Fitting a nanobody to a catfish CARD8 domain

A phenylalanine in a loop between helices is the most distinctive residue of this site, offering a broad, nonpolar ring to an approaching binder. It belongs to caspase recruitment domain-containing protein 8 (CARD8), isoform X5, from the catfish Silurus asotus, of which the sequence here may be a single domain. All structures and binding effects described below are predicted by computation, and none is measured.

The target sequence is: MFIYLSAADFVDKHRDILIQKVSSVMEIADGLLSKEMINDELYSTIRAAATSPEKMRILYTNCLTFRAVKEEYYTILKKKNPHLVDKLENGSSNA

The starting nanobody is: QVQLQESGGGLVQAGGSLRLSCAKSGRTDSIFSMGWFRQAPGKEREFVAAIKWLSGSTNYADSVKGRFTILRDKGMNTAYLQMNSLEPEDTAVYYCAALEGNSWDLSDAPFWGQGTQVTVSS

Predicted starting complex, target first:
């Protein structure tokens, strides 16, 4: 795929796949907390969710409404899940 | 586009209190950082306080720490500056600023209000 997606467009476009595939949700939450983008209360809410998909849904619902948070989330995804990000950016059907 | 509308300025006696409001409208869901600056006659505009919208984390200029509190109400899309123990030196036009980024430095923010006058008499 040669068309560039912004970080925000990427994480919005691939919401369903990212919710199912990303297991490193607390690493993402750690990064957001360290940059003062979320507080301890929201961090604890994410931590308390029983499954990675549920943690991801909380992240999308409560945090990923802001472009600044989407950009940081994408940065952390590229660092922690580089193969998944590469796969989605290139697409298995249009890689 | 984002618009910022300040209100709540006025005349107050030294030692008194005043609350400024800054309502954001338009594409408000993109704004992550908001803050207040002030400019007294003949002086440079100076930072007063800032808040990060989601976390509620705050930052204050040393001159206002302990006296001013920045707050936000996410439901009303409004930031507030609660000003207590006001001194004549707090007299200035107060400006609201906002940006999309996660930053404490709003001096170059793309969105600004028109300003509201605060006058503290002795």
């Amino acid at each position: 795929m040669f068309i560039y997606l912004s970080a925000a467009d990427f994480v919005d476009k691939h919401r369903d796949i990212l919710i199912q595939k990303v297991s490193s949700v607390m690493e993402i939450a750690d990064g957001l907390l360290s940059k003062e983008m979320i507080n301890d209360e929201l961090y604890s809410t994410i931590r308390a969710a029983a499954t990675s998909p549920e943690k991801m849904r909380i992240l999308y619902t409560n945090c990923l409404t802001f472009r600044a948070v989407k950009e940081e989330y994408y940065t952390i995804l590229k660092k922690k899940n580089p193969h998944l990000v590469d796969k989605l950016e290139n697409g298995s059907s249009n890689a | 586009q984002v618009q910022l509308q300040e209100s709540g300025g006025g005349l107050v006696q030294a030692g008194g209190s005043l609350r400024l409001s800054c309502a954001k409208s338009g594409r408000t869901d993109s704004i992550f950082s908001m803050g207040w600056f002030r400019q007294a006659p003949g002086k440079e505009r100076e930072f007063v306080a800032a808040i990060k919208w989601l976390s509620g984390s705050t930052n204050y200029a040393d001159s206002v720490k302990g006296r001013f509190t920045i707050l936000r109400d996410k439901g009303m899309n409004t930031a507030y500056l609660q000003m207590n123990s006001l001194e004549p030196e707090d007299t200035a036009v107060y400006y609201c600023a906002a940006l999309e980024g996660n930053s404490w430095d709003l001096s170059d923010a793309p969105f600004w209000g028109q300003g509201t006058q605060v006058t503290v008499s002795s």

Residues are numbered sequentially along each chain, without an antibody numbering scheme. The ring is the target's Phe66, and the binder meets it with Phe32 in CDR1 and Trp53 and Leu54 in CDR2. Nearby, the target offers nonpolar Met37, Ile38 and Leu42, acidic Glu36 and basic Arg67. Each candidate carries mutations in the binder and is compared with the reference, the best design so far.

The first candidate combines F32E and K52L and is far inferior by the score. Phe32 in the reference lies against the target's Met37, Phe66, Ala68 and Val69, while Lys52 in CDR2 forms a salt bridge with Glu36 and a hydrogen bond to the Lys35 backbone. The candidate has no reliable pose. Placing a charge on a nonpolar patch and removing an ion pair could each be responsible.

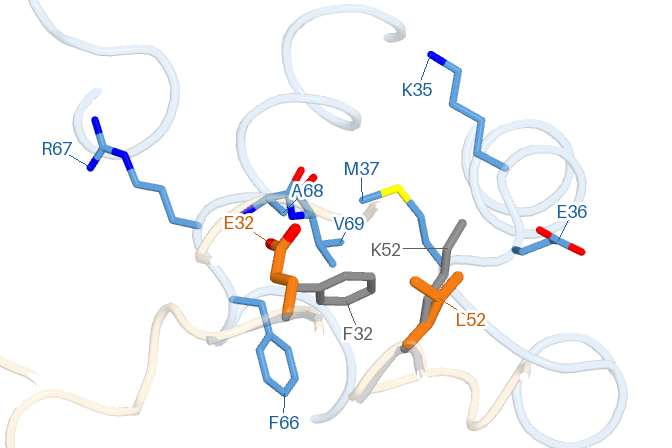
F32E and K52L overlaid on the earlier pose near target Glu36, Met37 and Phe66, with old side chains gray, new ones orange and target residues blue. Each close-up shows one of several predicted models, with close polar atoms joined by dashes; a bond that most other predictions lack is treated as absent in the text.

G101V, in CDR3, also proves far inferior. Gly101 only grazes the target's Ala68, yet with valine the complex cannot be placed confidently. The loop may need glycine's small size or its unusual backbone freedom.

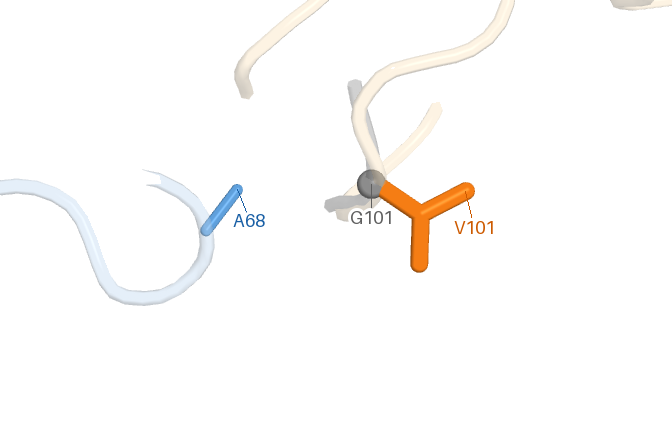
G101V beside target Ala68.

Pairing I31V with W53L gives a candidate superior by the score. Position 31 in CDR1 brushes the target's Phe66 both before and after, and Leu53 rests on that ring as tryptophan did. The binder's framework residue Met76 now joins them, although hydrogen bonds from its Lys52 and Trp104 to the target disappear. Smaller side chains may let the binder settle around the ring, but their contributions cannot be separated. Both mutations enter the reference.

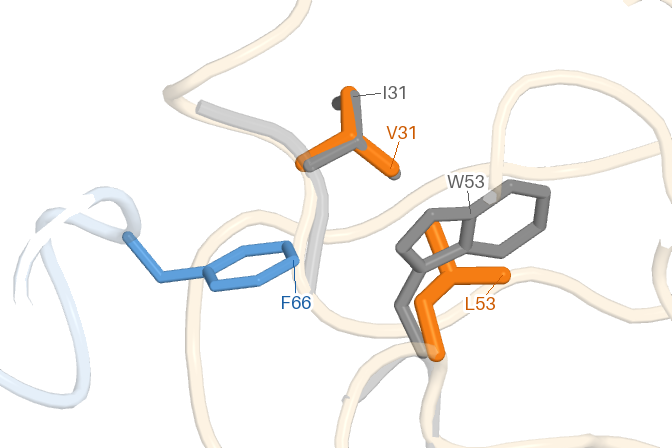
W53L and I31V around target Phe66.

With S57Y and E100D, the candidate is superior again. In CDR2, Ser57 scarcely reaches the target's Glu36, whereas tyrosine lies against Glu36 and Asn39. In CDR3, Glu100 only skims Ala68, whereas aspartate meets Arg67 and forms a salt bridge. The charge is unchanged, so the shorter side chain presumably positions it better. Either mutation could account for the gain, and both are carried forward.

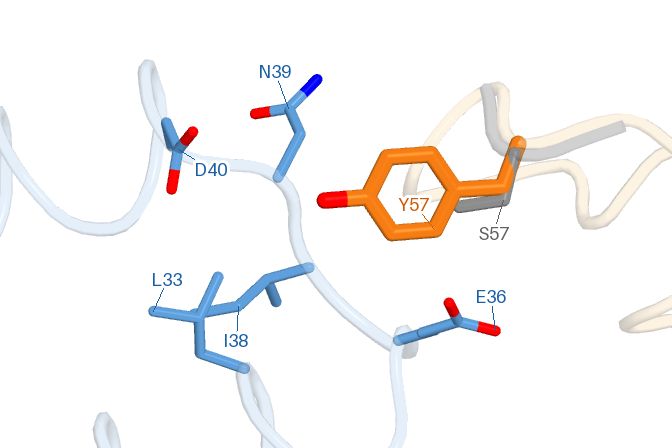
S57Y near target Glu36 and Asn39.

L53F together with D100F scores far below the reference. Leu53 had covered the target's Phe66 and Asp100 had paired with Arg67; now no dependable pose emerges. Phenylalanine cannot replace the salt bridge, and a larger residue at 53 may add crowding.

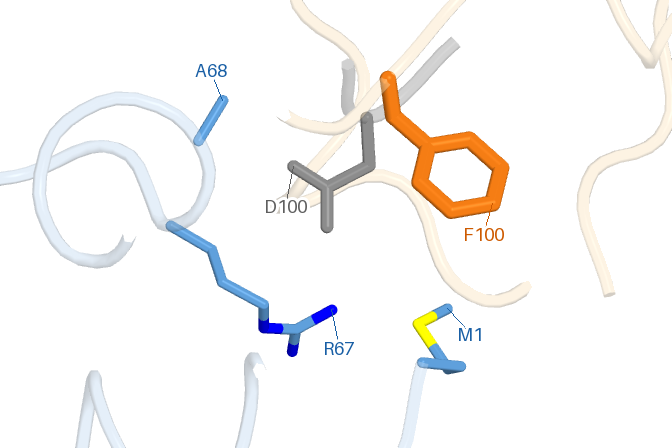
D100F near target Arg67 and Ala68.

The score rates N102Q, in CDR3, far inferior. Asn102 touches the target's Met37 and hydrogen-bonds to the backbone of Lys35. Glutamine keeps the first contact but loses the second. Its extra methylene probably moves the amide out of register, since a backbone partner has little freedom to follow.

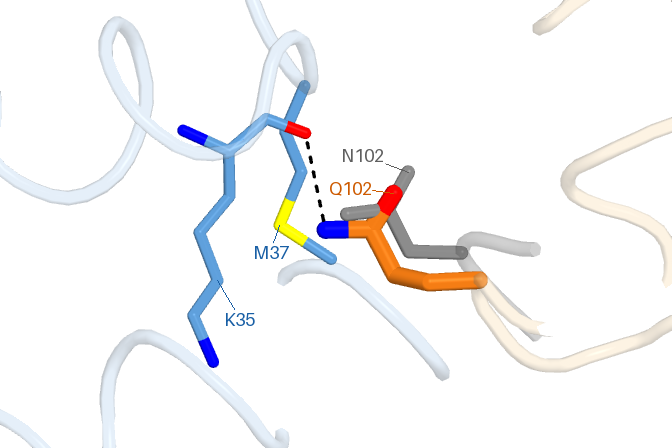
N102Q beside target Lys35 and Met37.

F32I with L54M is far inferior as well. In the reference, Phe32 covers its nonpolar patch and Leu54 nestles among the target's Ile38, Leu42, Cys63 and Phe66. Both replacements remain hydrophobic, but the pose becomes uncertain, suggesting that shape matters in at least one of these places.

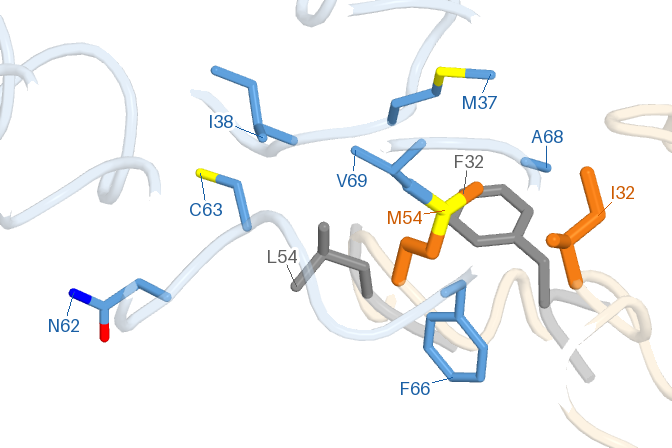
L54M and F32I among target Met37, Ile38, Cys63 and Phe66.

L54F alone yields a far inferior candidate. Leucine's fit against the target's Ile38, Leu42, Cys63 and Phe66 gives way to a complex with no trustworthy arrangement. A flat, rigid ring seems to suit this hollow less well than a compact branched chain.

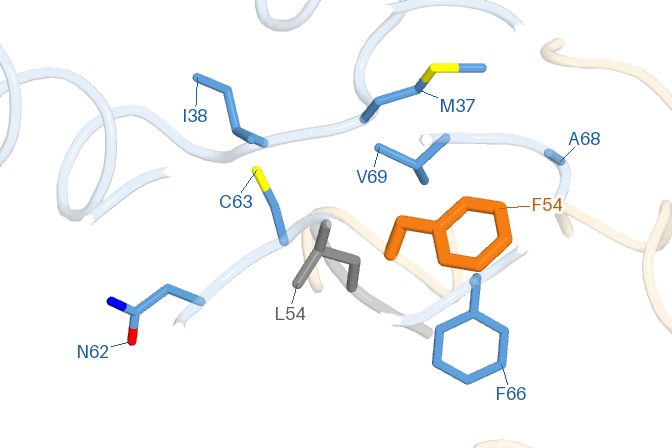
L54F near target Ile38, Cys63 and Phe66.

The combination of S55R and D100S is far inferior by the score. Ser55 in CDR2 lies against the target's Ile38 and hydrogen-bonds with Asn39 and the Glu36 backbone, while Asp100 holds Arg67. No convincing pose remains. Arginine may be too large for serine's close approach, and serine at 100 has no charge to offer.

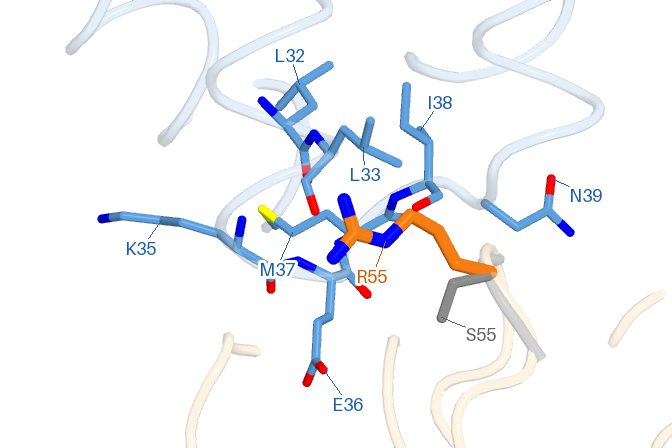
S55R overlaid on the earlier pose, near target Glu36, Ile38 and Asn39.

S30L, in CDR1, comes out superior. Serine is only just in touch with the target's Arg67, while leucine lies against it. Arginine has a hydrocarbon stem beneath its charged tip, so a nonpolar neighbor is a plausible partner. The binder's Ser55 loses its hydrogen bond to the Glu36 backbone, but the candidate becomes the reference.

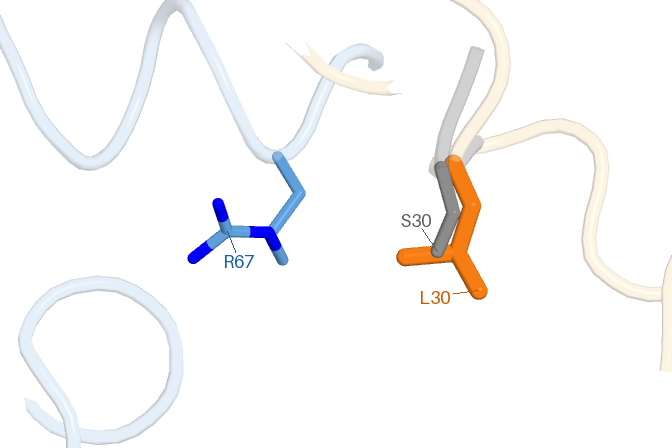
S30L beside target Arg67.

By the score, L53P is far inferior. Leu53 rests on the target's Phe66, and with proline the pose is no longer well defined. Proline has less reach and restricts the backbone, which may distort CDR2.

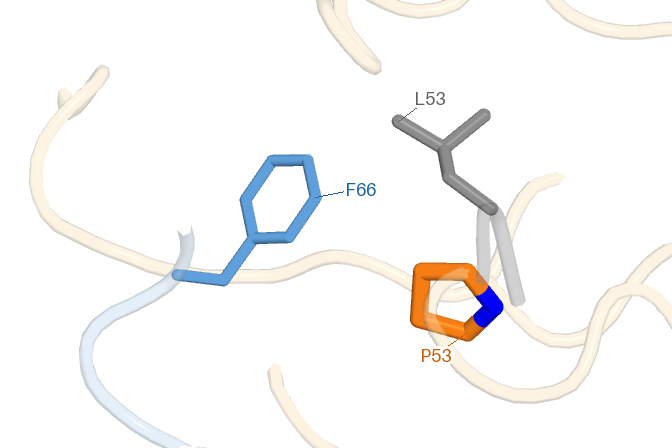
L53P beside target Phe66.

A candidate bearing F32Y and L54F is far inferior too. Tyr32 keeps all of phenylalanine's partners, and Phe54 keeps leucine's while adding the target's Asn62. Elsewhere the binder's Lys52 regains its salt bridge with Glu36 and Ser55 gains contacts, though Leu53 leaves Phe66. These contacts do not readily explain so large a drop: touching more residues need not mean fitting better.

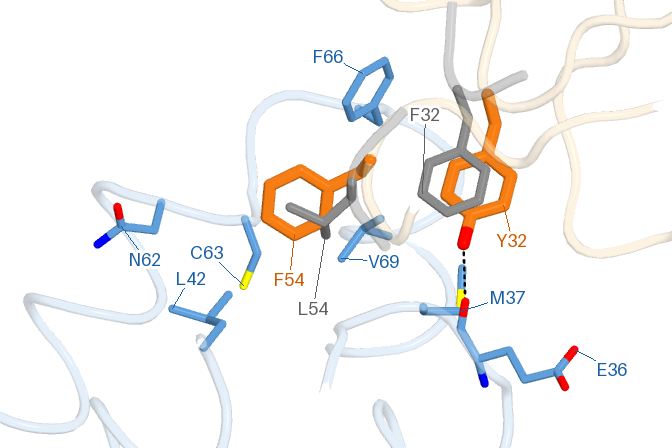
L54F and F32Y among target Met37, Leu42, Asn62 and Phe66.

F32V plus S55I ranks as far inferior. Phe32 had spanned the target's Met37, Phe66, Ala68 and Val69, and Ser55 had sat against Ile38 with a backbone hydrogen bond to Asn39. The new complex has no credible pose. Valine may underfill the first place, and isoleucine may overfill the second.

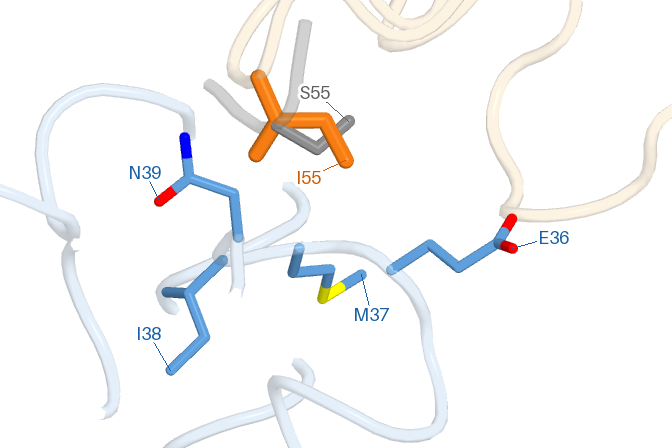
S55I near target Ile38 and Asn39.

Introducing S55D and D100N makes the design far inferior. Asp55 touches the target's Asn39 but lacks serine's backbone hydrogen bond and Ile38 contact. Asn100 retains the hydrogen bond that aspartate now makes to the Ala68 backbone, but loses the salt bridge to Arg67. The binder's Arg27 comes close to that like charge, and its Leu54, Tyr57 and Asn102 each lose a contact. Both sides of the interface are disturbed, so neither mutation can be singled out.

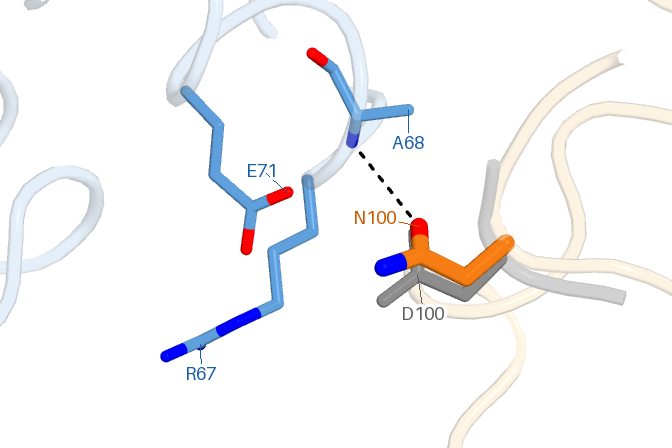
D100N near target Arg67 and Ala68.

L53W with G101Y is far inferior to the reference. Where Leu53 met the target's Phe66 and Gly101 grazed Ala68, two large rings leave the pose unresolved. Tryptophan was accommodated in the starting design, and valine at 101 was already costly alone, so suspicion falls mainly on the tyrosine.

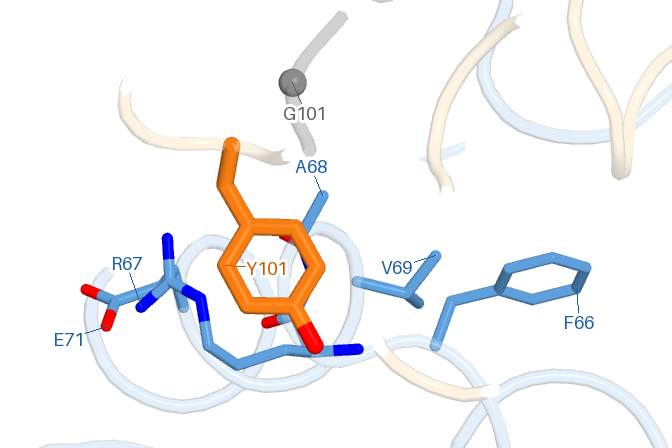
G101Y overlaid on the earlier pose, near target Arg67, Ala68 and Val69.

On its own, F32D is far inferior by the score. Of phenylalanine's partners on the target, aspartate keeps only Phe66. The binder also loses the Asp100 salt bridge and the contact of Leu54 with Ile38, and its Arg27 approaches Arg67; small gains at Lys52 and Ser55 do not compensate. The ring at 32 appears both to cover the nonpolar patch and to help seat the other loops.

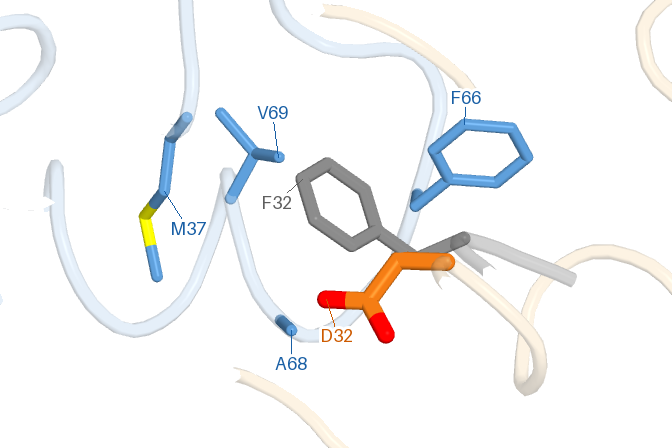
F32D against target Met37, Phe66, Ala68 and Val69.

Joining F32I to G101V produces a far inferior design. Ile32 makes only glancing contact with the target's Met37 and Ala68, while Val101 now leans on Met37 where glycine had skimmed Ala68. The binder's Lys52 pairs with Glu36, but its Leu54 withdraws from Ile38 and Leu42. Added bulk at 101 apparently does not replace the missing ring.

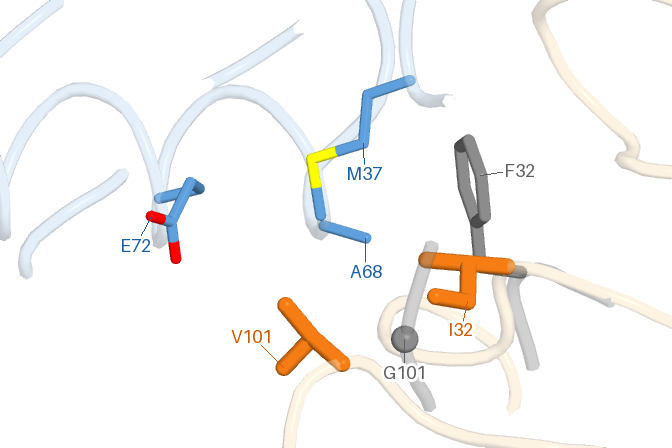
F32I and G101V near target Met37 and Ala68, with the old binder overlaid on the new pose.

D29L with Y57R is far inferior by the score. Asp29 in CDR1 shares a backbone-to-backbone hydrogen bond with the target's Arg67, and Tyr57 lies over Glu36 and Asn39. The candidate cannot be positioned with confidence. Leucine could in principle keep a backbone bond, so altered loop shape, lost negative charge or the missing tyrosine ring may be the cause.

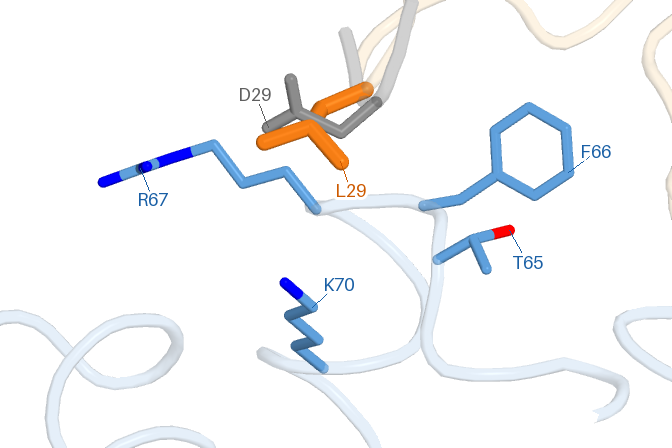
D29L near target Phe66 and Arg67.

The best design overall is the S30L candidate, which also carries I31V, W53L, S57Y and E100D. It is far superior to the start by the score, and its interface is predicted with confidence.

Its sequence is: QVQLQESGGGLVQAGGSLRLSCAKSGRTDLVFSMGWFRQAPGKEREFVAAIKLLSGYTNYADSVKGRFTILRDKGMNTAYLQMNSLEPEDTAVYYCAALDGNSWDLSDAPFWGQGTQVTVSS

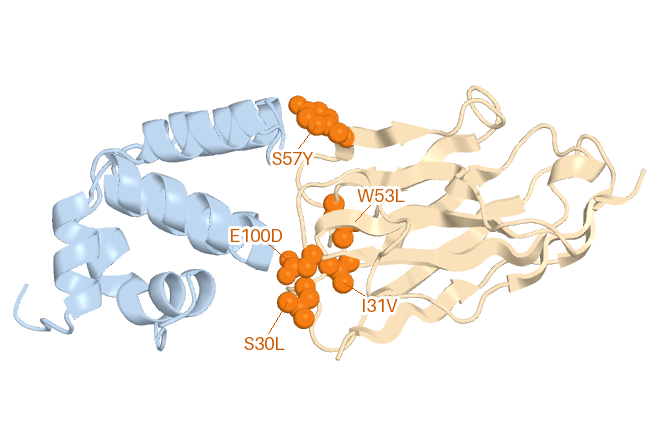
The whole final complex, with the target pale blue, the binder pale orange and side chains that differ from the start as orange spheres.

For this target, the predictions favor a closely fitted nonpolar center around its Phe66. The binder supplies phenylalanine at 32 to span Met37, Phe66, Ala68 and Val69, leucine at 54 to reach Ile38, Leu42 and Cys63, and Leu53 and Met76 to flank the ring. At the target's Arg67, they favor a short acid at binder position 100, leucine at 30 and the backbone bond from Asp29. Along the target's stretch from Lys35 to Asn39, they favor a small serine at 55, tyrosine at 57 and the precise reach of asparagine at 102. Several of these preferences rest only on paired mutations. The clearest things to avoid, each tested alone, are aspartate at 32, proline at 53, phenylalanine at 54, valine in place of Gly101 and a longer amide at 102.